The target was a UrcA family protein.

Target sequence: MAYLLTAGLLLGAASAAVDMTVDHQSRVDHHSGPVAAQYRGTIAVSHQQVGAVAPAGKMSTLRCRWAANMVVDRHAVAASGATMTRQIEREAVLKGTRPGWCSTHRAAIAQEVADRAADMRGHLIDLAQEDHEALRNELDRIHGAQRAG

Starting minibinder sequence: DRNQEEFMRKMEENVAGIMANPSRAAKIAGLREFREFARHMLRYARRHIADGRTSGKDKRWYRKFKRRLLKMIRKIERLIAALQ

Folding the sequences together gives this model.
Amino acid sequence: MAYLLTAGLLLGAASAAVDMTVDHQSRVDHHSGPVAAQYRGTIAVSHQQVGAVAPAGKMSTLRCRWAANMVVDRHAVAASGATMTRQIEREAVLKGTRPGWCSTHRAAIAQEVADRAADMRGHLIDLAQEDHEALRNELDRIHGAQRAG
Amino acid sequence: DRNQEEFMRKMEENVAGIMANPSRAAKIAGLREFREFARHMLRYARRHIADGRTSGKDKRWYRKFKRRLLKMIRKIERLIAALQ
């Protein structure tokens, strides 16, 4: 699948040019048994053209603001075999600006995001840790909460 | 004036790029966002026209810019309407 960078020229709607994924796997303890959770983050870059042009002899303030946004798909399998899926969005896991037109910088921005894959994985790991409470709540709904005492 | 010509050429290129997207929804979304950028530029031009510190030469430059931005905004609006 090919994305046209021009679709993301103006604002941070997810009209991504970068087809990048990062993965993380974690294990969550639960009274129903251990649960394996797989997290896959898909990165989409949004662009916003900002600034202004001025008459000759004055400085143009044109800049391209950009953000890398992550959509995370979680797939977990309980000891019972039950599957639990969730989609989690995290805006602006990376962001920046470049002078001039977004259309001029699309490839360079995509490359910068690709070069920062370790930062993306770090964000995914943090997000996965935050998701553990939600996952335990889902497990409680399926298998019942552990009784006090 | 060369700055204005280059800017307006880039505006046309960006509209053409948005229209090249195969998704109708993406075209509409892109055009709406680009219209807001064009409206922002229009406000910028109006501010400089009204500013007492702006030279007469520069006021003429900004008035021309304003007229071209209005034409661009109308073009974008027609494109959105045609897609709906």

All structures were generated by a model, and the effects on binding were predicted from them rather than measured.

Round 1 applied N3->F + K10->Y to the starting binder, which served as the reference until a variant surpassed it. In helix 1, N3 had hydrogen-bonded to the backbone of target A54, and K10 had rested against target W101. The pair was predicted to impair binding severely. The variant could not be placed reliably on the target, so the cause was uncertain, although phenylalanine cannot form asparagine's side-chain hydrogen bonds.

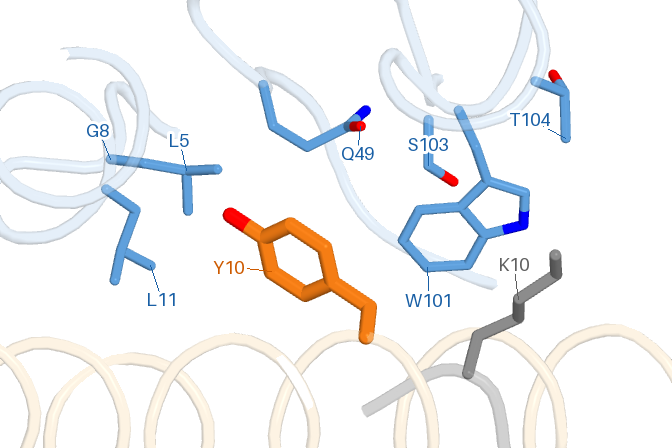
K10->Y near target Q49, W101, S103 and T104, with the old side chain in gray, the new one in orange and target residues in blue. Here and below, any dashes link polar atoms that lie close in one sampled model; some don't hold up in repeat predictions, and the text doesn't count them.

Round 2 tried K10->I + N14->V in helix 1, replacing the lysine against target W101 and an asparagine that grazed target W101 and S103. This variant was expected to be a much weaker binder. No dependable complex emerged. Both new residues branch at the beta carbon, which may have suited the helix poorly.

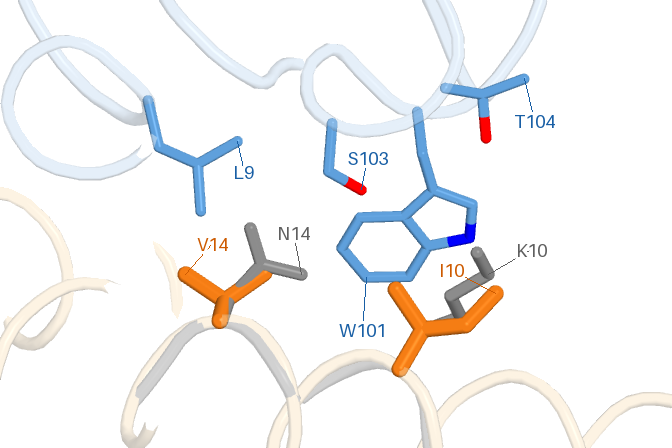
K10->I + N14->V near target W101, S103 and T104, with the variant overlaid on the reference pose.

In round 3, M11->Q + F65->N changed a helix 1 residue touching target W101 and a helix 3 residue touching target V53. The substitutions were predicted to impair binding. The binder's placement was uncertain, but polar amides were plausibly poor partners for these two nonpolar target side chains.

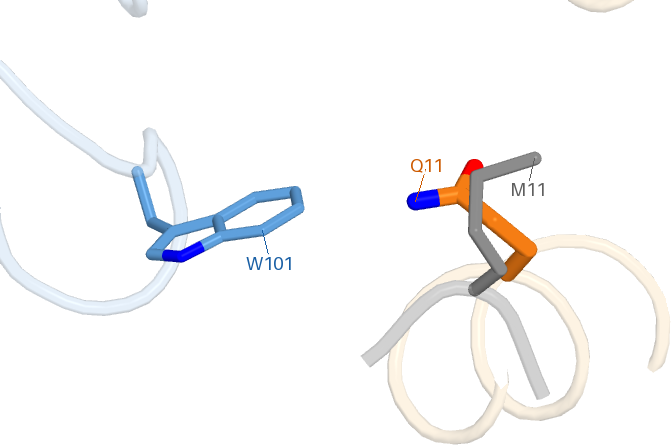
M11->Q beside target W101.

Round 4 combined K10->L + D58->Q. Binder K10 had lain against target W101, while D58 in helix 3 had touched target P55 and formed a salt bridge with target K58. A much weaker binder was expected. With no trustworthy pose to inspect, the loss of either charge remained only a possible explanation.

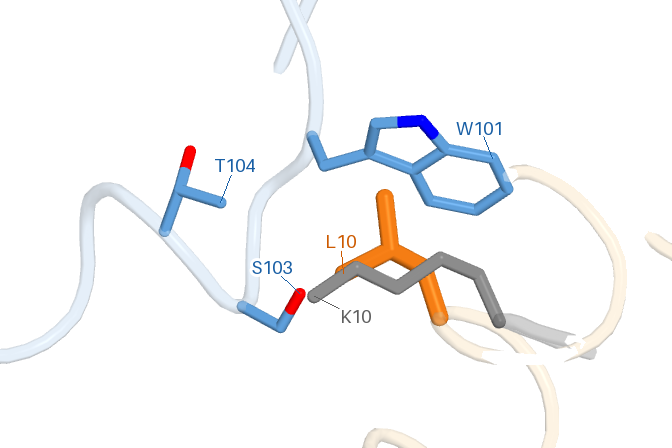
K10->L near target W101, S103 and T104.

Round 5 introduced E33->Q + F65->L. In helix 2, E33 had sat against target L10 and L11, and in helix 3, F65 had met target V53. Together the substitutions were predicted to improve binding greatly, and the variant became the reference. The binder shifted: Q33 hydrogen-bonded to the backbone of target H47, L65 only brushed V53, and binder F34 reached target W101. Removing a charge near leucines may have helped, as may a smaller residue at position 65, but their effects were not separated.

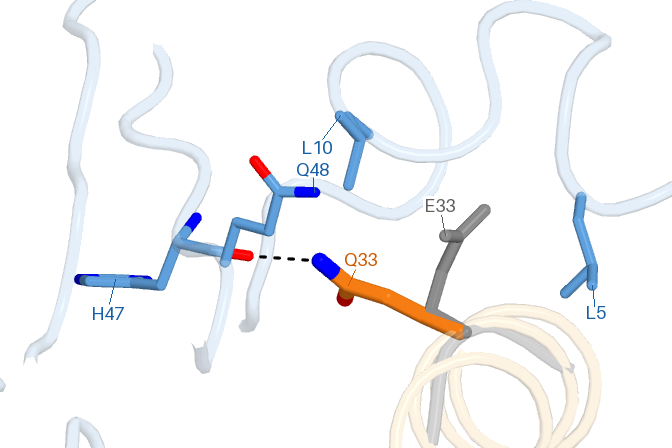
E33->Q near target L10, H47 and Q48, with the old binder overlaid on the new pose.

Round 6 made F34->D + E36->A in helix 2, where F34 had leaned on target W101 and E36 had lacked a consistent partner. The result was expected to be a weaker binder. Neither new residue held a contact, and as the binder moved, its N14 left W101 and its Y44 lost a hydrogen bond to the backbone of target V53. A short, charged aspartate was probably a poor replacement for a ring beside tryptophan.

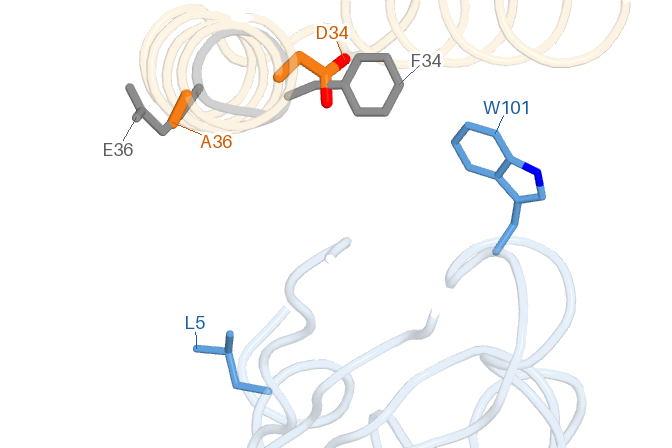
F34->D + E36->A with target L5 and W101.

Round 7 tested E36->F + F37->I in the same helix. E36 had made no lasting contact, whereas F37 had nestled among target Q49, V50 and W101. The change was predicted to impair binding heavily. Neither replacement engaged the target, binder N14 and F34 came away from W101, and binder Q33 lost its hydrogen bond. Isoleucine likely lacked the reach and flat face needed to fill the site.

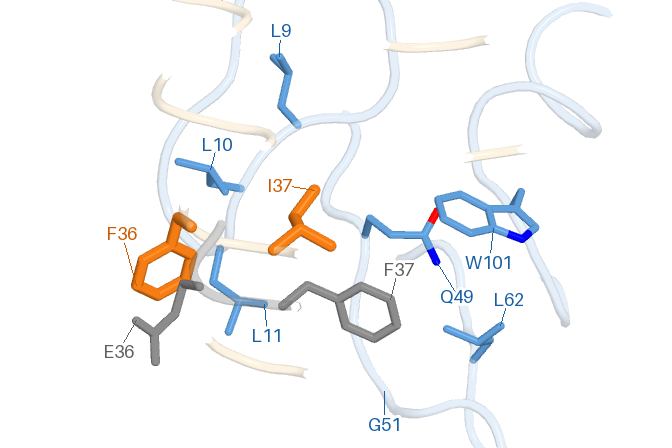
E36->F + F37->I with target Q49, G51, L62 and W101.

For round 8, the substitutions were K10->Y + N14->S. Both original residues had touched target W101 in the reference, and N14 had also hydrogen-bonded to target S103. The variant was expected to be a far weaker binder, and no reliable arrangement was found. Every pair that replaced K10 had now fared badly, suggesting that the lysine mattered, though it was never changed alone.

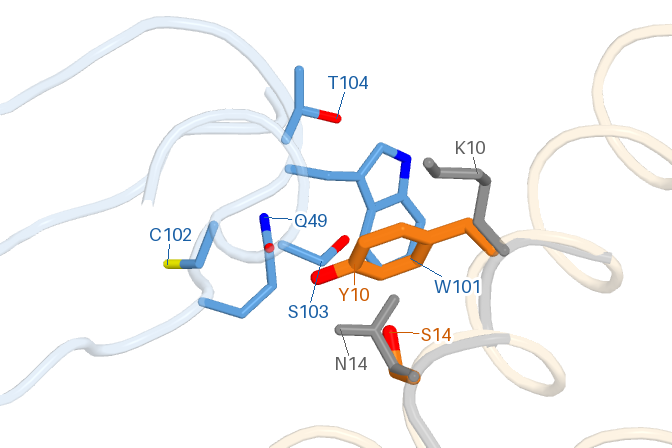
K10->Y + N14->S near target W101, C102, S103 and T104, with the variant overlaid on the reference pose.

Round 9 placed A29->F + M41->W in helix 2. A29 had skimmed target A13, and M41 had pressed against target A52. These substitutions were predicted to impair binding sharply. The complex was too uncertain to read, but two bulkier residues might have crowded the target.

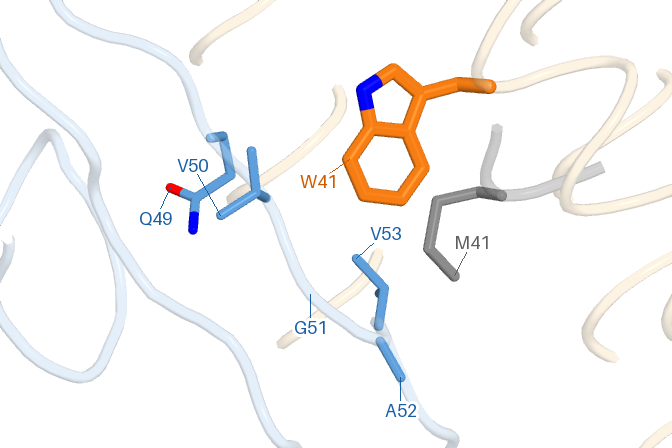
M41->W beside target Q49, V50, G51, A52 and V53.

Round 10 brought R35->L + R39->K to two helix 2 positions without persistent target contacts. Predicted binding was essentially unchanged, and the reference was retained. The pose moved, yet neither new residue found a partner, consistent with both positions lying outside the interface.

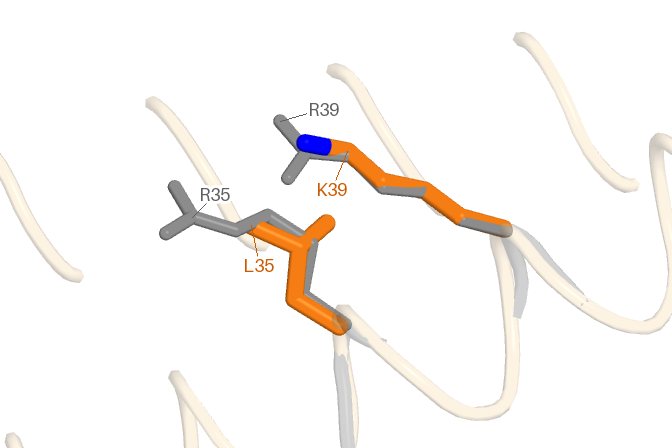
R35->L + R39->K, with the old binder overlaid on the new pose and no target residue near enough to draw.

Round 11 examined F7->W + Y44->V. F7 in helix 1 had contacted target V53, L62 and W101. Y44 in helix 2 had covered target A52 and V53 and hydrogen-bonded to the V53 backbone. The variant was expected to bind about as well as the reference and was not kept. W7 still met V53 and W101, while V44 scarcely reached A52. Binder K10 and N14 gained hydrogen bonds to target T104 and the S103 backbone, respectively. These gains perhaps offset the lost hydrogen bonds of binder Q33 and Y44 and the departure of N14 and F34 from W101.

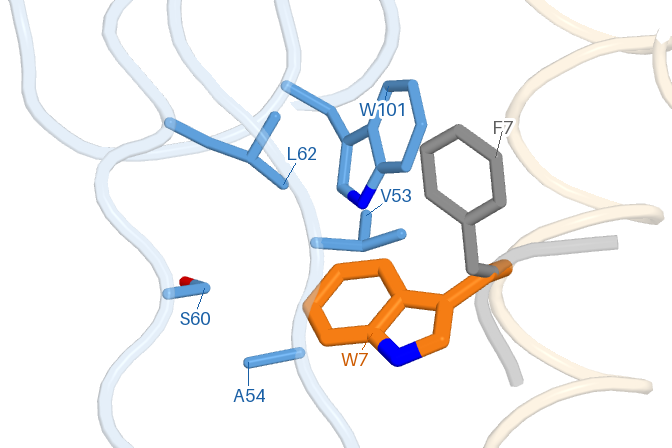
F7->W near target V53, L62 and W101.

In round 12, M11->Y + D58->I replaced the methionine against target W101 and the aspartate that met target P55 and K58. A weaker binder was expected. Y11 had no stable contact, and I58 kept P55 but could not form the salt bridge. Those losses, with others nearby, apparently outweighed new contacts from binder K10 to target T104 and from binder M41 to target V53.

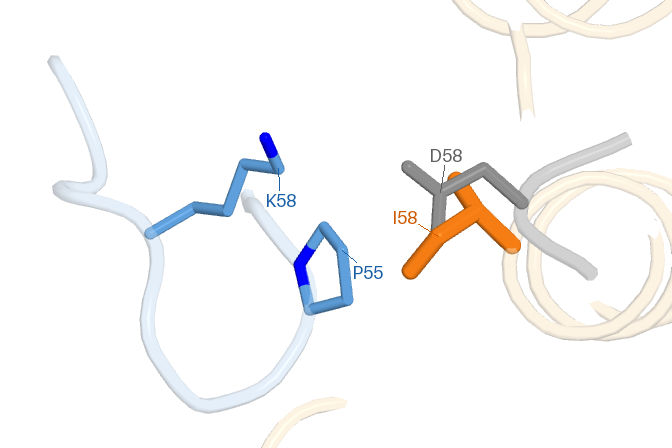
D58->I beside target P55 and K58.

Round 13 paired R32->K + Y44->I in helix 2. R32 had no regular partner, while Y44 had contacted target A52 and V53, including the V53 backbone. The pair was predicted to leave binding much the same, so the reference stood. K32 stayed free, I44 touched A52, and binder M41 extended to V53. The tyrosine's hydrogen bond therefore seemed dispensable when nonpolar residues covered this loop.

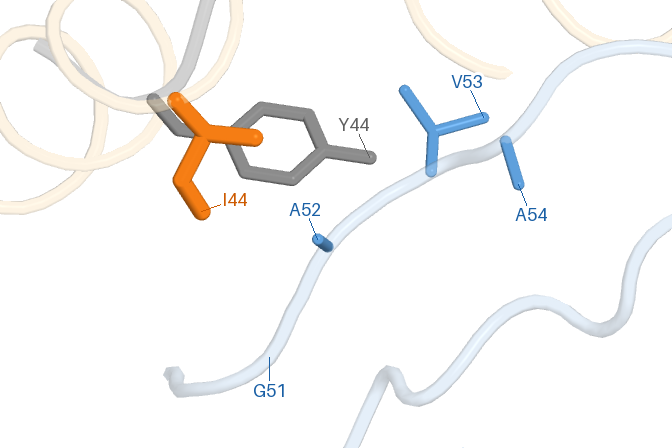
Y44->I near target G51, A52, V53 and A54.

Round 14 used M11->Q + R35->W, changing one residue that had lain on target W101 and another with no sustained contact. This was predicted to impair binding greatly. No convincing pose was obtained. Because position 35 had tolerated leucine, suspicion fell on the loss of methionine, although the bulky tryptophan could also have contributed.

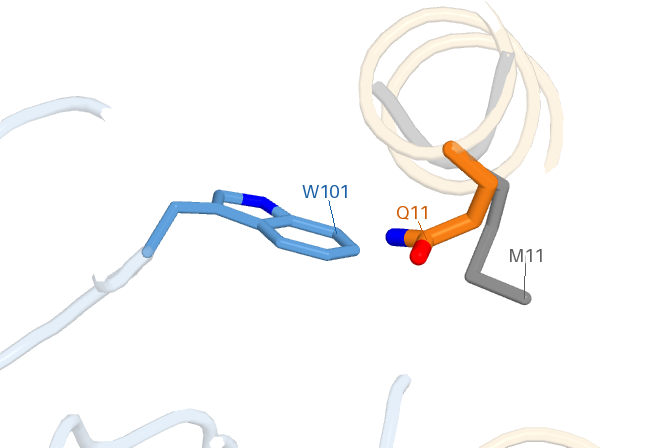
M11->Q beside target W101, with the variant overlaid on the reference pose.

Round 15 made N3->H + L65->F. Binder N3 had hydrogen-bonded to the backbone of target A54, and L65 had lightly touched target V53. The variant was expected to be a weaker binder. H3 lay against target P55 and A56 and F65 regained V53, but binder positions 3, 33 and 44 lost their hydrogen bonds to the target backbone. New contacts, including a bond from binder N14 to the target S103 backbone, seemingly did not compensate.

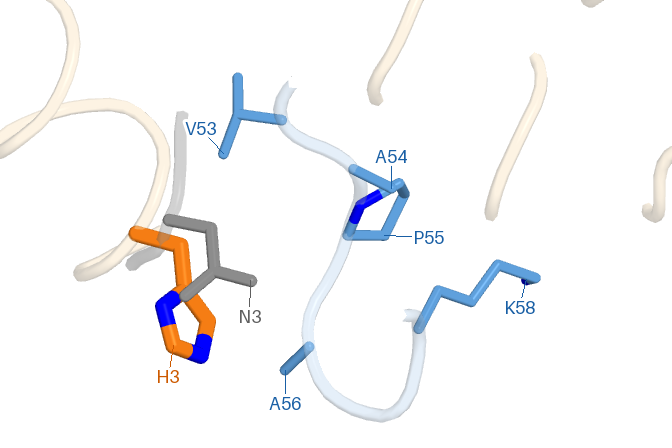
N3->H near target A54, P55, A56 and K58.

Round 16 introduced M11->G + A29->G, where M11 had contacted target W101 and A29 had just reached target A13. The substitutions were predicted to impair binding severely. G11 only grazed W101, G29 held no contact, and binder N14 and F34 also slipped off W101. Glycine offered no side chain for packing and may have loosened both helices.

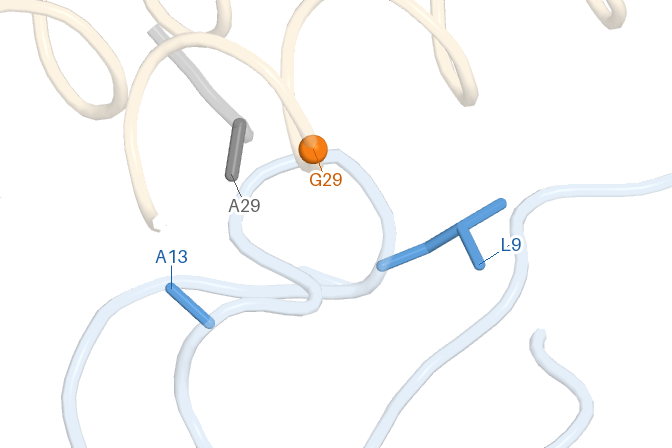
A29->G near target L9 and A13.

Round 17 tested F7->I + Y44->V. Binder F7 had touched target V53, L62 and W101, and Y44 had lain over target A52 and V53, bonding to the latter's backbone. The pair was predicted to improve binding, and this variant became the reference. I7 met V53 and W101, and V44 sat against A52. In the shifted pose, binder K10 hydrogen-bonded to target T104, N14 left W101 and bonded to the target S103 backbone, and N3 moved from target A54 to A56. Binder Q33 lost its bond to target H47. The round 11 variant differed only in having tryptophan at position 7, so isoleucine was the favored choice alongside V44, possibly because its smaller size let the binder settle more closely.

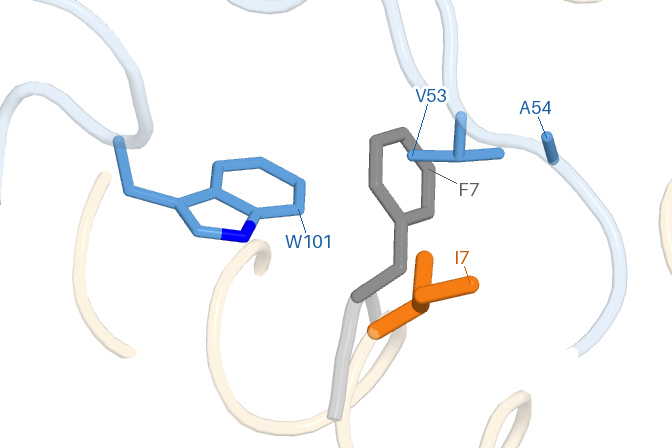
F7->I near target V53, A54 and W101, with the old binder overlaid on the new pose.

Round 18 applied N14->E + G17->A to helix 1. N14 had hydrogen-bonded to the side chain and backbone of target S103, and G17 had made glancing contact with target R106. No appreciable change in binding was predicted, and the variant was not adopted. E14 kept the S103 bonds, reached target W101 and C102, and formed a salt bridge with R106, which A17 only brushed. Binder K10 lost its bond to target T104. The contacts alone did not explain why the richer network brought no gain.

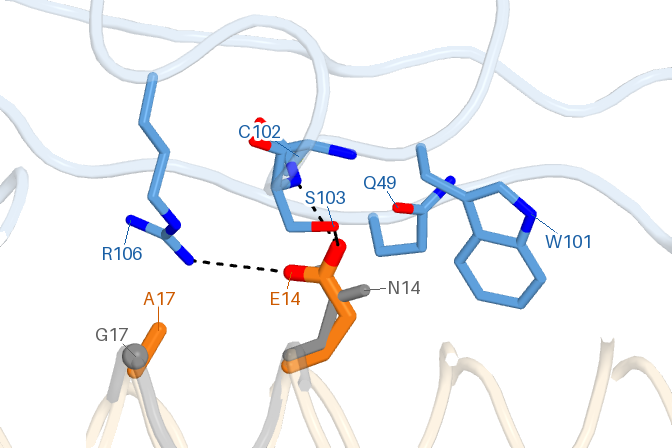
N14->E + G17->A near target W101, C102, S103 and R106.

The best design overall came from round 17. It carried F7->I + E33->Q + Y44->V + F65->L and was expected to be a much stronger binder than the start, with a confidently modelled interface.

Final sequence: DRNQEEIMRKMEENVAGIMANPSRAAKIAGLRQFREFARHMLRVARRHIADGRTSGKDKRWYRKLKRRLLKMIRKIERLIAALQ

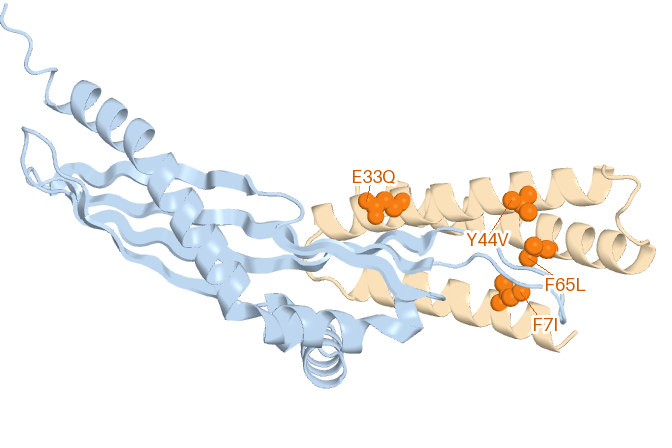
The whole final complex, with the target in pale blue, the binder in pale orange and side chains that differ from the start as orange spheres.

For this target, the predictions favored a nonpolar binder face over W101 and the stretch from Q49 to P55. Binder I7, M11 and F37 gathered around target W101, F34 met Q49, M41 and V44 covered A52, and W61 and Y62 lay against P55. The preferred designs kept aromatic rings at 34 and 37 and methionines at 11 and 41, while the best used smaller aliphatic residues at 7, 44 and 65. Around that core, the predictions favored polar partners: binder N3 for the target A56 backbone, K10 for T104, asparagine or glutamate at 14 for S103, and D58 for target K58.

Binder positions 32, 35 and 39 tolerated some change without predicted benefit. The predictions argued against replacing K10 or M11, removing the rings at 34 or 37, neutralizing D58, or enlarging 29 and 41 together. Since substitutions came in pairs, most of these single-position preferences remained inferences.